Mutating a minibinder against an Smr domain-containing protein

The target is an Smr domain-containing protein from the Bacteroidota/Chlorobiota group.

Target sequence: MPYPRLEDDGTTVVLDLHGASVADALALARATLREAARRGRTYVRFIHGGSARRDAYRPGTIRQALHAWLDGRTAEAPIADAWRADGYLLLALTLPSHTDPTPIRLRDVQP

Starting binder: MSRIDRFLDEEGRKPLNLESAKEKFRKLRELAEEEGMPEEEYKRGFRVHTKAQLTKEVIEEVLS

A model of the two together, with the target as the first chain:
């Protein structure tokens, strides 16, 4: 099954980043957050796997890169809160004023 | 993934109302306190994971 994968149920966007390079994962994550905000989603969940001890393919990990981005981000979208789990990052967006029910697809967040 | 993170993720995806949310929070509290997680931390985890299903007022009632 090809990665990355994106699922969108109208409330939560799940982006599974297993197998992506760190740079590609960051680009996809930024675009997915923007699109989730634009379509009025409540949650964005990035599935990235565990610590560097469990991801031996790169010097840094997708997890570490996403956390660094979140810590240093400028206001790319209105994030109300976040939960940093071992295997995922959950972002709660500011509640939307309206929702576009059209599901986000991976094509919508790729260059 | 920690037991607490797995619990929050799985239980946060299920339909919730006031009564089921109180039960889930009791289970979360038990698990989190076994692992030594501070109360404010697991309360915050609960808030983040349930925000889509529960109003702020209901969440704070559960956490009270």
């Amino acid at each position: 099954m090809p990665y990355p994968r994106l699922e969108d149920d109208g409330t939560t966007v799940v982006l599974d980043l297993h197998g992506a390079s760190v740079a590609d994962a960051l680009a996809l994550a930024r675009a997915t957050l923007r699109e989730a905000a634009r379509r009025g989603r409540t949650y964005v969940r990035f599935i990235h796997g565990g610590s560097a001890r469990r991801d031996a393919y790169r010097p840094g990990t997708i997890r570490q890169a996403l956390h660094a981005w979140l810590d240093g981000r400028t206001a790319e979208a209105p994030i109300a809160d976040a939960w940093r789990a071992d295997g995922y990052l959950l972002l709660a967006l500011t509640l939307p004023s309206h929702t576009d029910p059209t599901p986000i697809r991976l094509r919508d967040v790729q260059p | 993934m920690s037991r607490i993170d797995r619990f929050l993720d799985e239980e946060g995806r299920k339909p919730l109302n006031l009564e089921s949310a109180k039960e889930k929070f009791r289970k979360l509290r038990e698990l989190a306190e076994e692992e030594g997680m501070p109360e404010e931390e697991y309360k915050r985890g609960f808030r983040v994971h349930t925000k889509a299903q529960l109003t702020k007022e209901v969440i704070e009632e559960v956490l009270s």

All structures and binding verdicts here are computed, and none has been checked by experiment.

The first variant is V48I/K51M, in the binder's third helix. V48 rests against the target's D81, W83 and L90, and both old residues hydrogen-bond with target Y43 through backbone atoms. The variant is a better predicted binder and becomes the parent, the design that further mutations build on. I48 keeps D81 and W83 but loses L90, while M51 adds contact with Y43 and A92. Uncharged methionine probably suits that nonpolar patch better than lysine, though the pair cannot be separated.

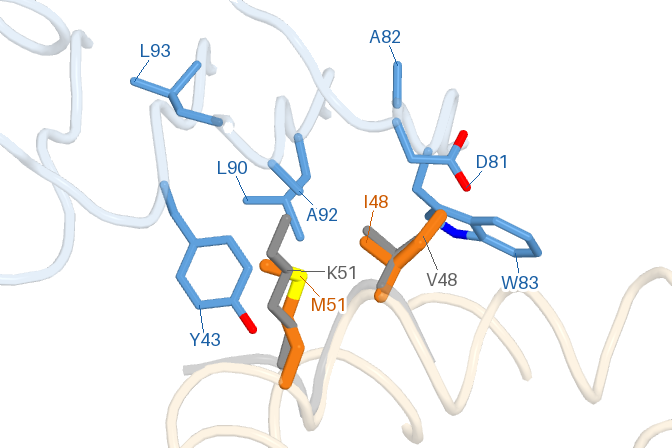
V48I/K51M near target Y43, D81, W83, L90 and A92, with old side chains gray, new ones orange and target residues blue. Each close-up shows one of several predicted models, with close polar atoms joined by dashes; the description keeps to bonds found in a majority of the models.

L8E replaces a first-helix leucine that leans on the target's W83. The result is a much poorer predicted binder, with no reliable docking arrangement. A carboxylate is costly to strip of water, so it is likely a bad cover for the tryptophan ring.

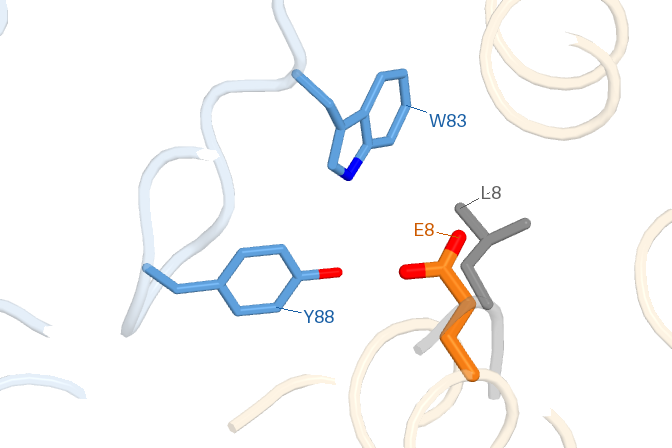
L8E overlaid on the parent's pose, with target W83 and Y88.

Next is I48P, at the isoleucine touching target D81 and W83 and backbone-bonded to Y43. This is a far poorer predicted binder that cannot be placed with confidence. Proline lacks an amide hydrogen and probably distorts the third helix where it meets the target.

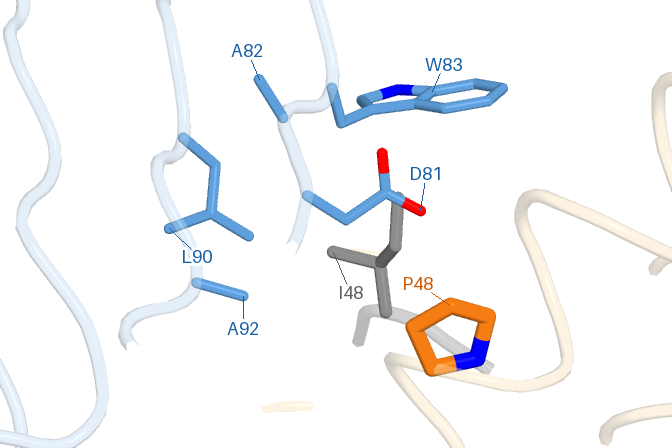
I48P overlaid on the parent's pose, near target D81, W83 and L90.

D5E/I48V restores valine at that same position and lengthens D5, a first-helix residue that touches the target's A85 and hydrogen-bonds with W83, D86 and Y88. Together they make a much poorer predicted binder, whose position is uncertain. Valine worked in the starting pose, which casts suspicion on D5E, but either could contribute.

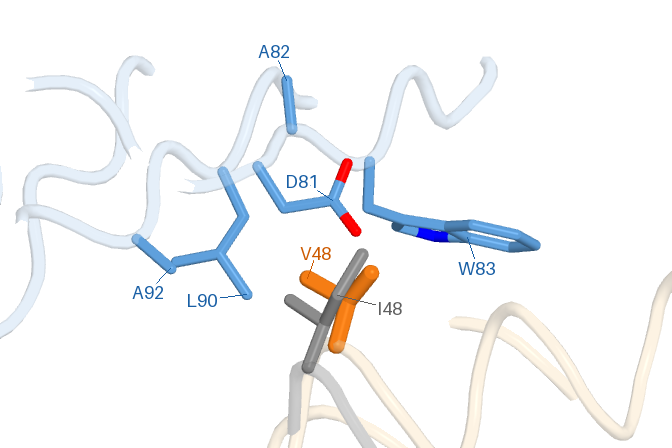
I48V with target D81, A82, W83, L90 and A92.

D9E/I48Y changes the isoleucine beside target D81 and W83 again, along with first-helix D9, which forms a salt bridge with the target's R45 and touches Y88. The variant is a far poorer predicted binder and finds no dependable placement. Tyrosine may be too bulky here, or the longer acid may upset the bridge.

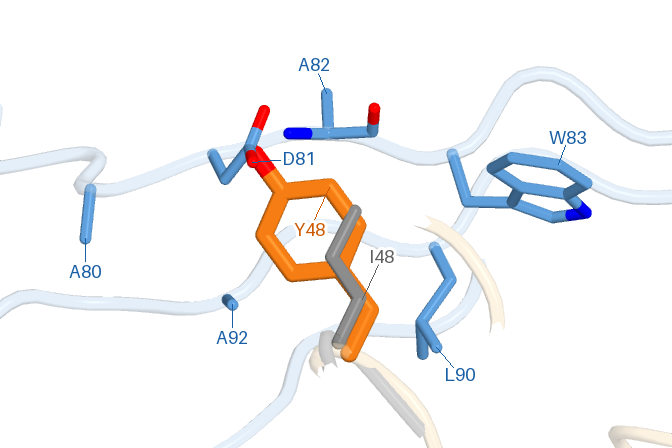
I48Y overlaid on the parent's pose, near target D81, W83 and L90.

D5E/R44Q alters D5's hydrogen-bond network around target W83 and D86, plus third-helix R44, which pairs with the target's D81 and bonds to the A82 backbone. Out comes a much poorer predicted binder with no trustworthy pose. Neutral glutamine cannot form a salt bridge, so both helices may lose polar anchors at once.

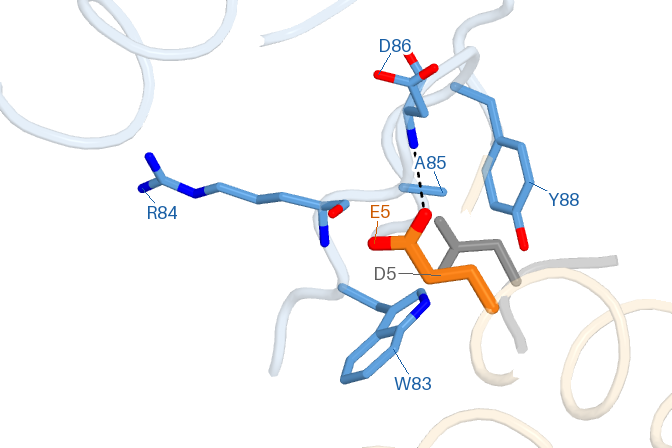
D5E beside target W83, A85, D86 and Y88.

D5E alone isolates the aspartate that meets target W83, A85, D86 and Y88. It is a poorer predicted binder, again without a settled pose. The charge is unchanged, so length is the likely problem: an extra methylene could push the carboxylate out of line with its partners. The drop is smaller than in either D5E pair, suggesting that I48V and R44Q add costs of their own.

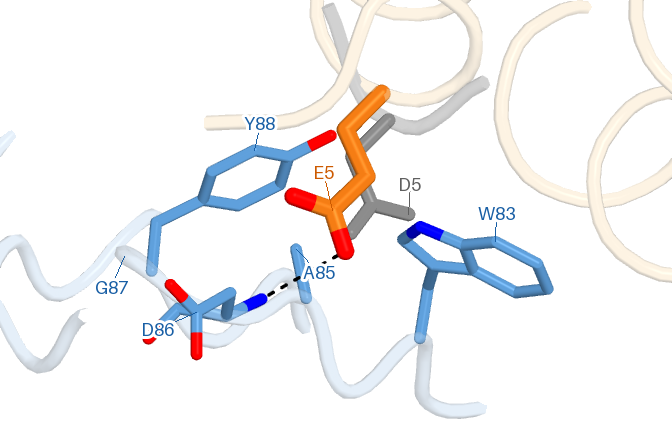
D5E with target W83, A85, D86, G87 and Y88.

H49R/A52L stays on the third helix. H49 lies against the target's W83 and L90 and hydrogen-bonds with Y88, while A52 sits against Y43, and both make backbone-mediated bonds with Y43. This variant is a much poorer predicted binder, and its docking is unresolved. Arginine may bring charge into a nonpolar site, and leucine may crowd Y43.

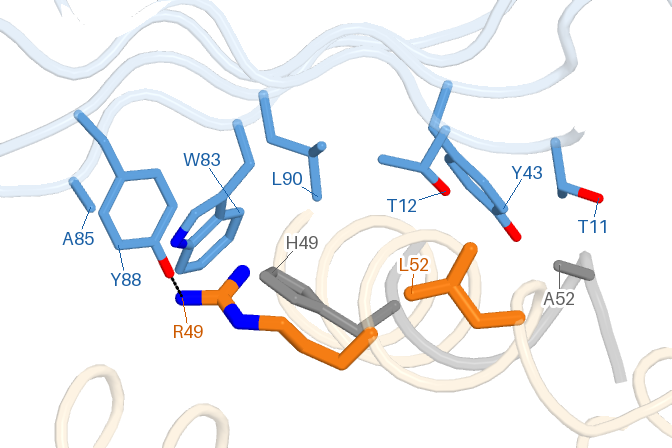
H49R/A52L near target Y43, W83, Y88 and L90.

K27E/H49F combines a second-helix lysine that has no lasting target contact with that same histidine among target W83, Y88 and L90. The pair gives a much better predicted binder and is the new parent. F49 gives up the Y88 hydrogen bond but keeps the other contacts. Binder R44 now touches W83, and M51 reaches target T42 and L95. A more hydrophobic ring plausibly fits better against W83 and L90, although E27, still without target contacts, could help indirectly.

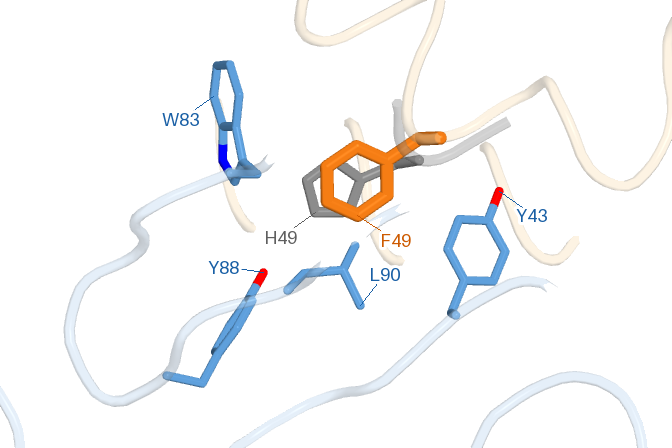
H49F with target Y43, W83, Y88 and L90.

L8F/R44Q changes two residues touching the target's W83, with R44 also holding D81 and the A82 backbone. It is a far poorer predicted binder. F8 still meets W83, but Q44 retains only a hydrogen bond to D81. Losing arginine's charge and reach is the visible explanation, though the bulkier F8 may also matter.

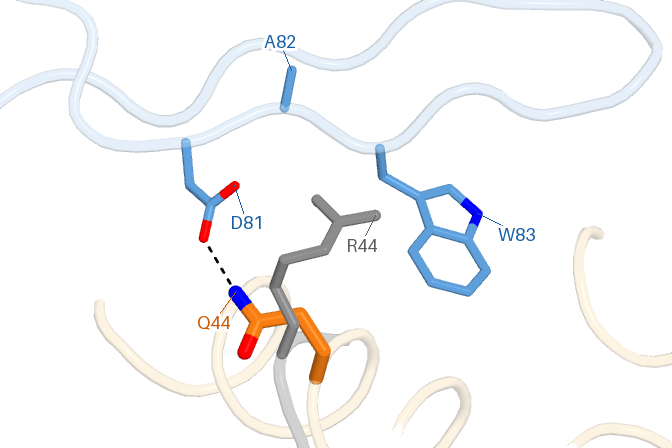
R44Q with target D81, A82 and W83.

F49L swaps out the ring lying against target W83 and L90. Leucine makes this a much poorer predicted binder, with no convincing bound arrangement. Hydrophobicity alone seems insufficient: histidine and phenylalanine both support a pose, which points to a need for a flat ring.

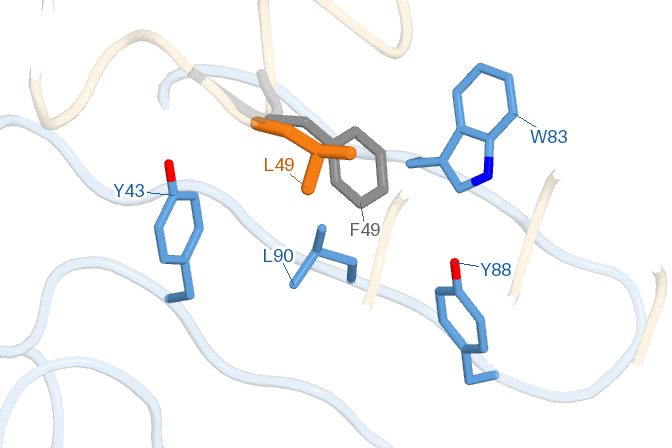
F49L with target Y43, W83, Y88 and L90.

D9E on its own lengthens the acid paired with the target's R45. The variant is a poorer predicted binder. E9 still touches R45 but the salt bridge is gone, presumably because the longer chain positions its charge less well here.

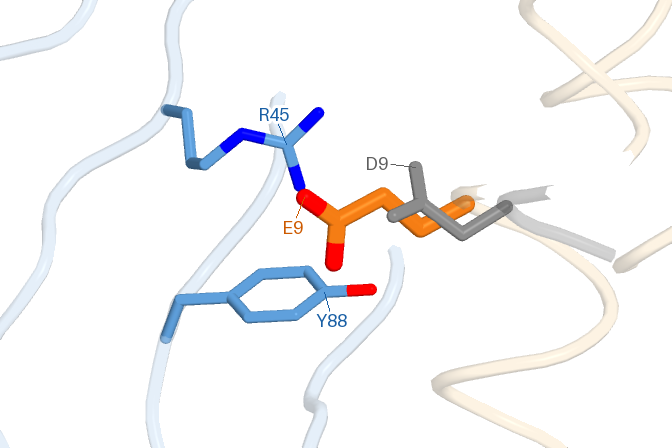
D9E with target R45 and Y88.

M1A trims the binder's N-terminal methionine, which touches target Y88. This is a better predicted binder, and it takes over as parent. A1 makes no persistent target contact, so the methionine's contact appears dispensable, but the contacts do not explain the gain.

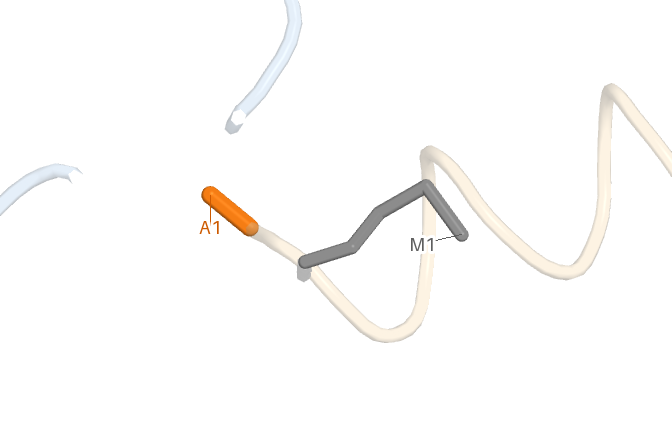
M1A with the old binder overlaid on the new pose and no target residue close enough to draw.

D9E is now made on this parent, where D9 still bridges to target R45. This time it is a much poorer predicted binder. E9 again touches R45 without a salt bridge, suggesting the same geometric mismatch. Binder R13 also moves away from the like-charged R45, which evidently does not compensate.

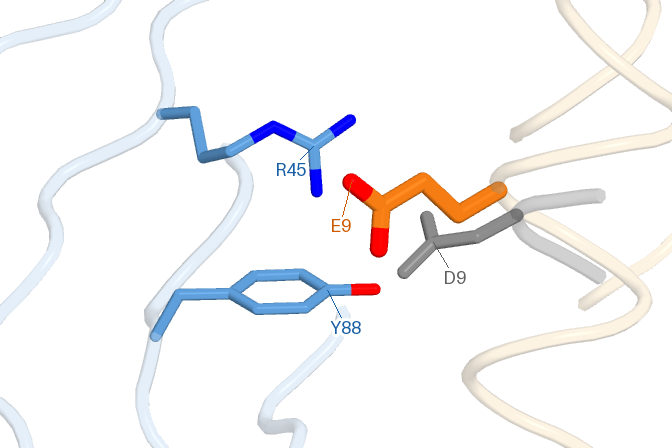
D9E beside target R45 and Y88.

D9E/G12S changes that same partner of R45 together with a first-helix glycine that has no regular target contact. The variant is about as good a predicted binder as the parent, which is retained. E9 now forms the salt bridge and also touches and hydrogen-bonds with target Y88, while binder R13 again leaves R45. S12 makes no steady contact, yet it offsets the cost of D9E, perhaps by stabilizing or adjusting the helix. The outcomes at position 9 seem to follow whether the bridge survives.

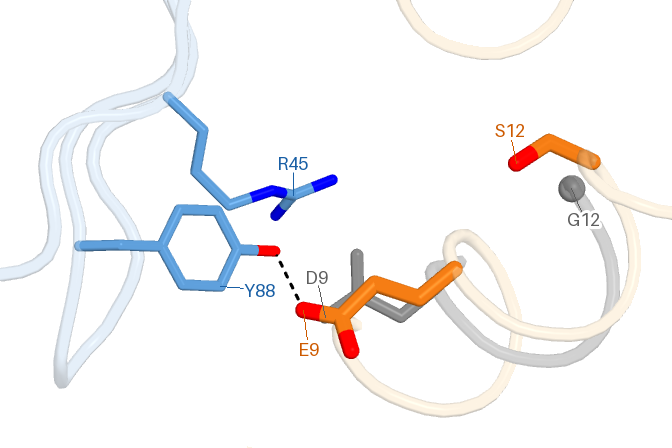
D9E/G12S with target R45 and Y88.

P15K replaces a proline in the loop after the first helix, with no sustained target contact. The result is a poorer predicted binder. K15 also stays clear of the target, but binder D5 loses its hydrogen bond to the target's D86 backbone. Proline's rigidity may help hold the first helix in position.

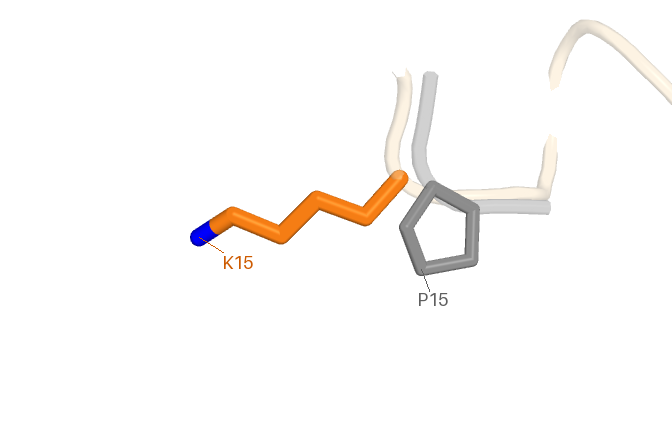
P15K, with no target residue close enough to draw.

The best design overall carries M1A/K27E/V48I/H49F/K51M. It is a much better predicted binder than the starting design, and its interface is modelled with confidence.

Final binder: ASRIDRFLDEEGRKPLNLESAKEKFRELRELAEEEGMPEEEYKRGFRIFTMAQLTKEVIEEVLS

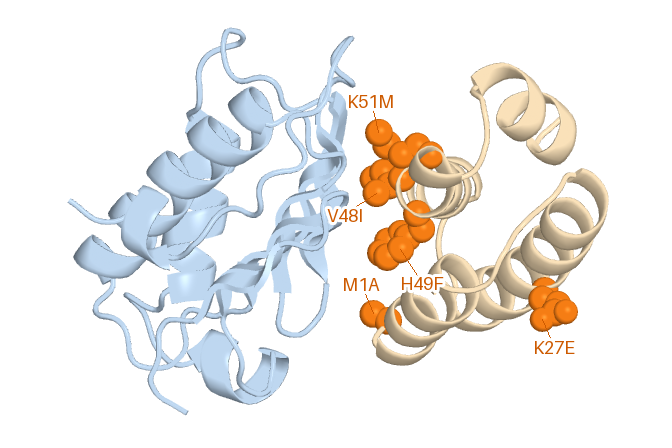
The final complex, with the target pale blue, the binder pale orange and side chains that differ from the start as orange spheres.

The predictions favor a binder that covers the target's strands around W83 with mostly nonpolar side chains: leucine at binder position 8, isoleucine at 48 and an aromatic ring at 49, which also meets L90. Binder M37, E41 and R44 touch W83 too. Beside this patch, the best model has methionine at 51 against target T42, Y43, A92 and L95, and a small alanine at 52 against Y43, although neither position was varied alone.

Around that core, the predictions favor well-placed polar anchors: aspartate at 5 for target W83 and the D86 backbone, an acid at 9 that can bridge to R45, and probably arginine at 44 for D81 and A82. They also favor a small residue at 1 and proline at 15. They argue against an acid at 8, proline at 48, leucine at 49 and lengthening either aspartate on its own. Tyrosine at 48, arginine at 49, leucine at 52 and phenylalanine at 8 are suspect, but were only seen in pairs.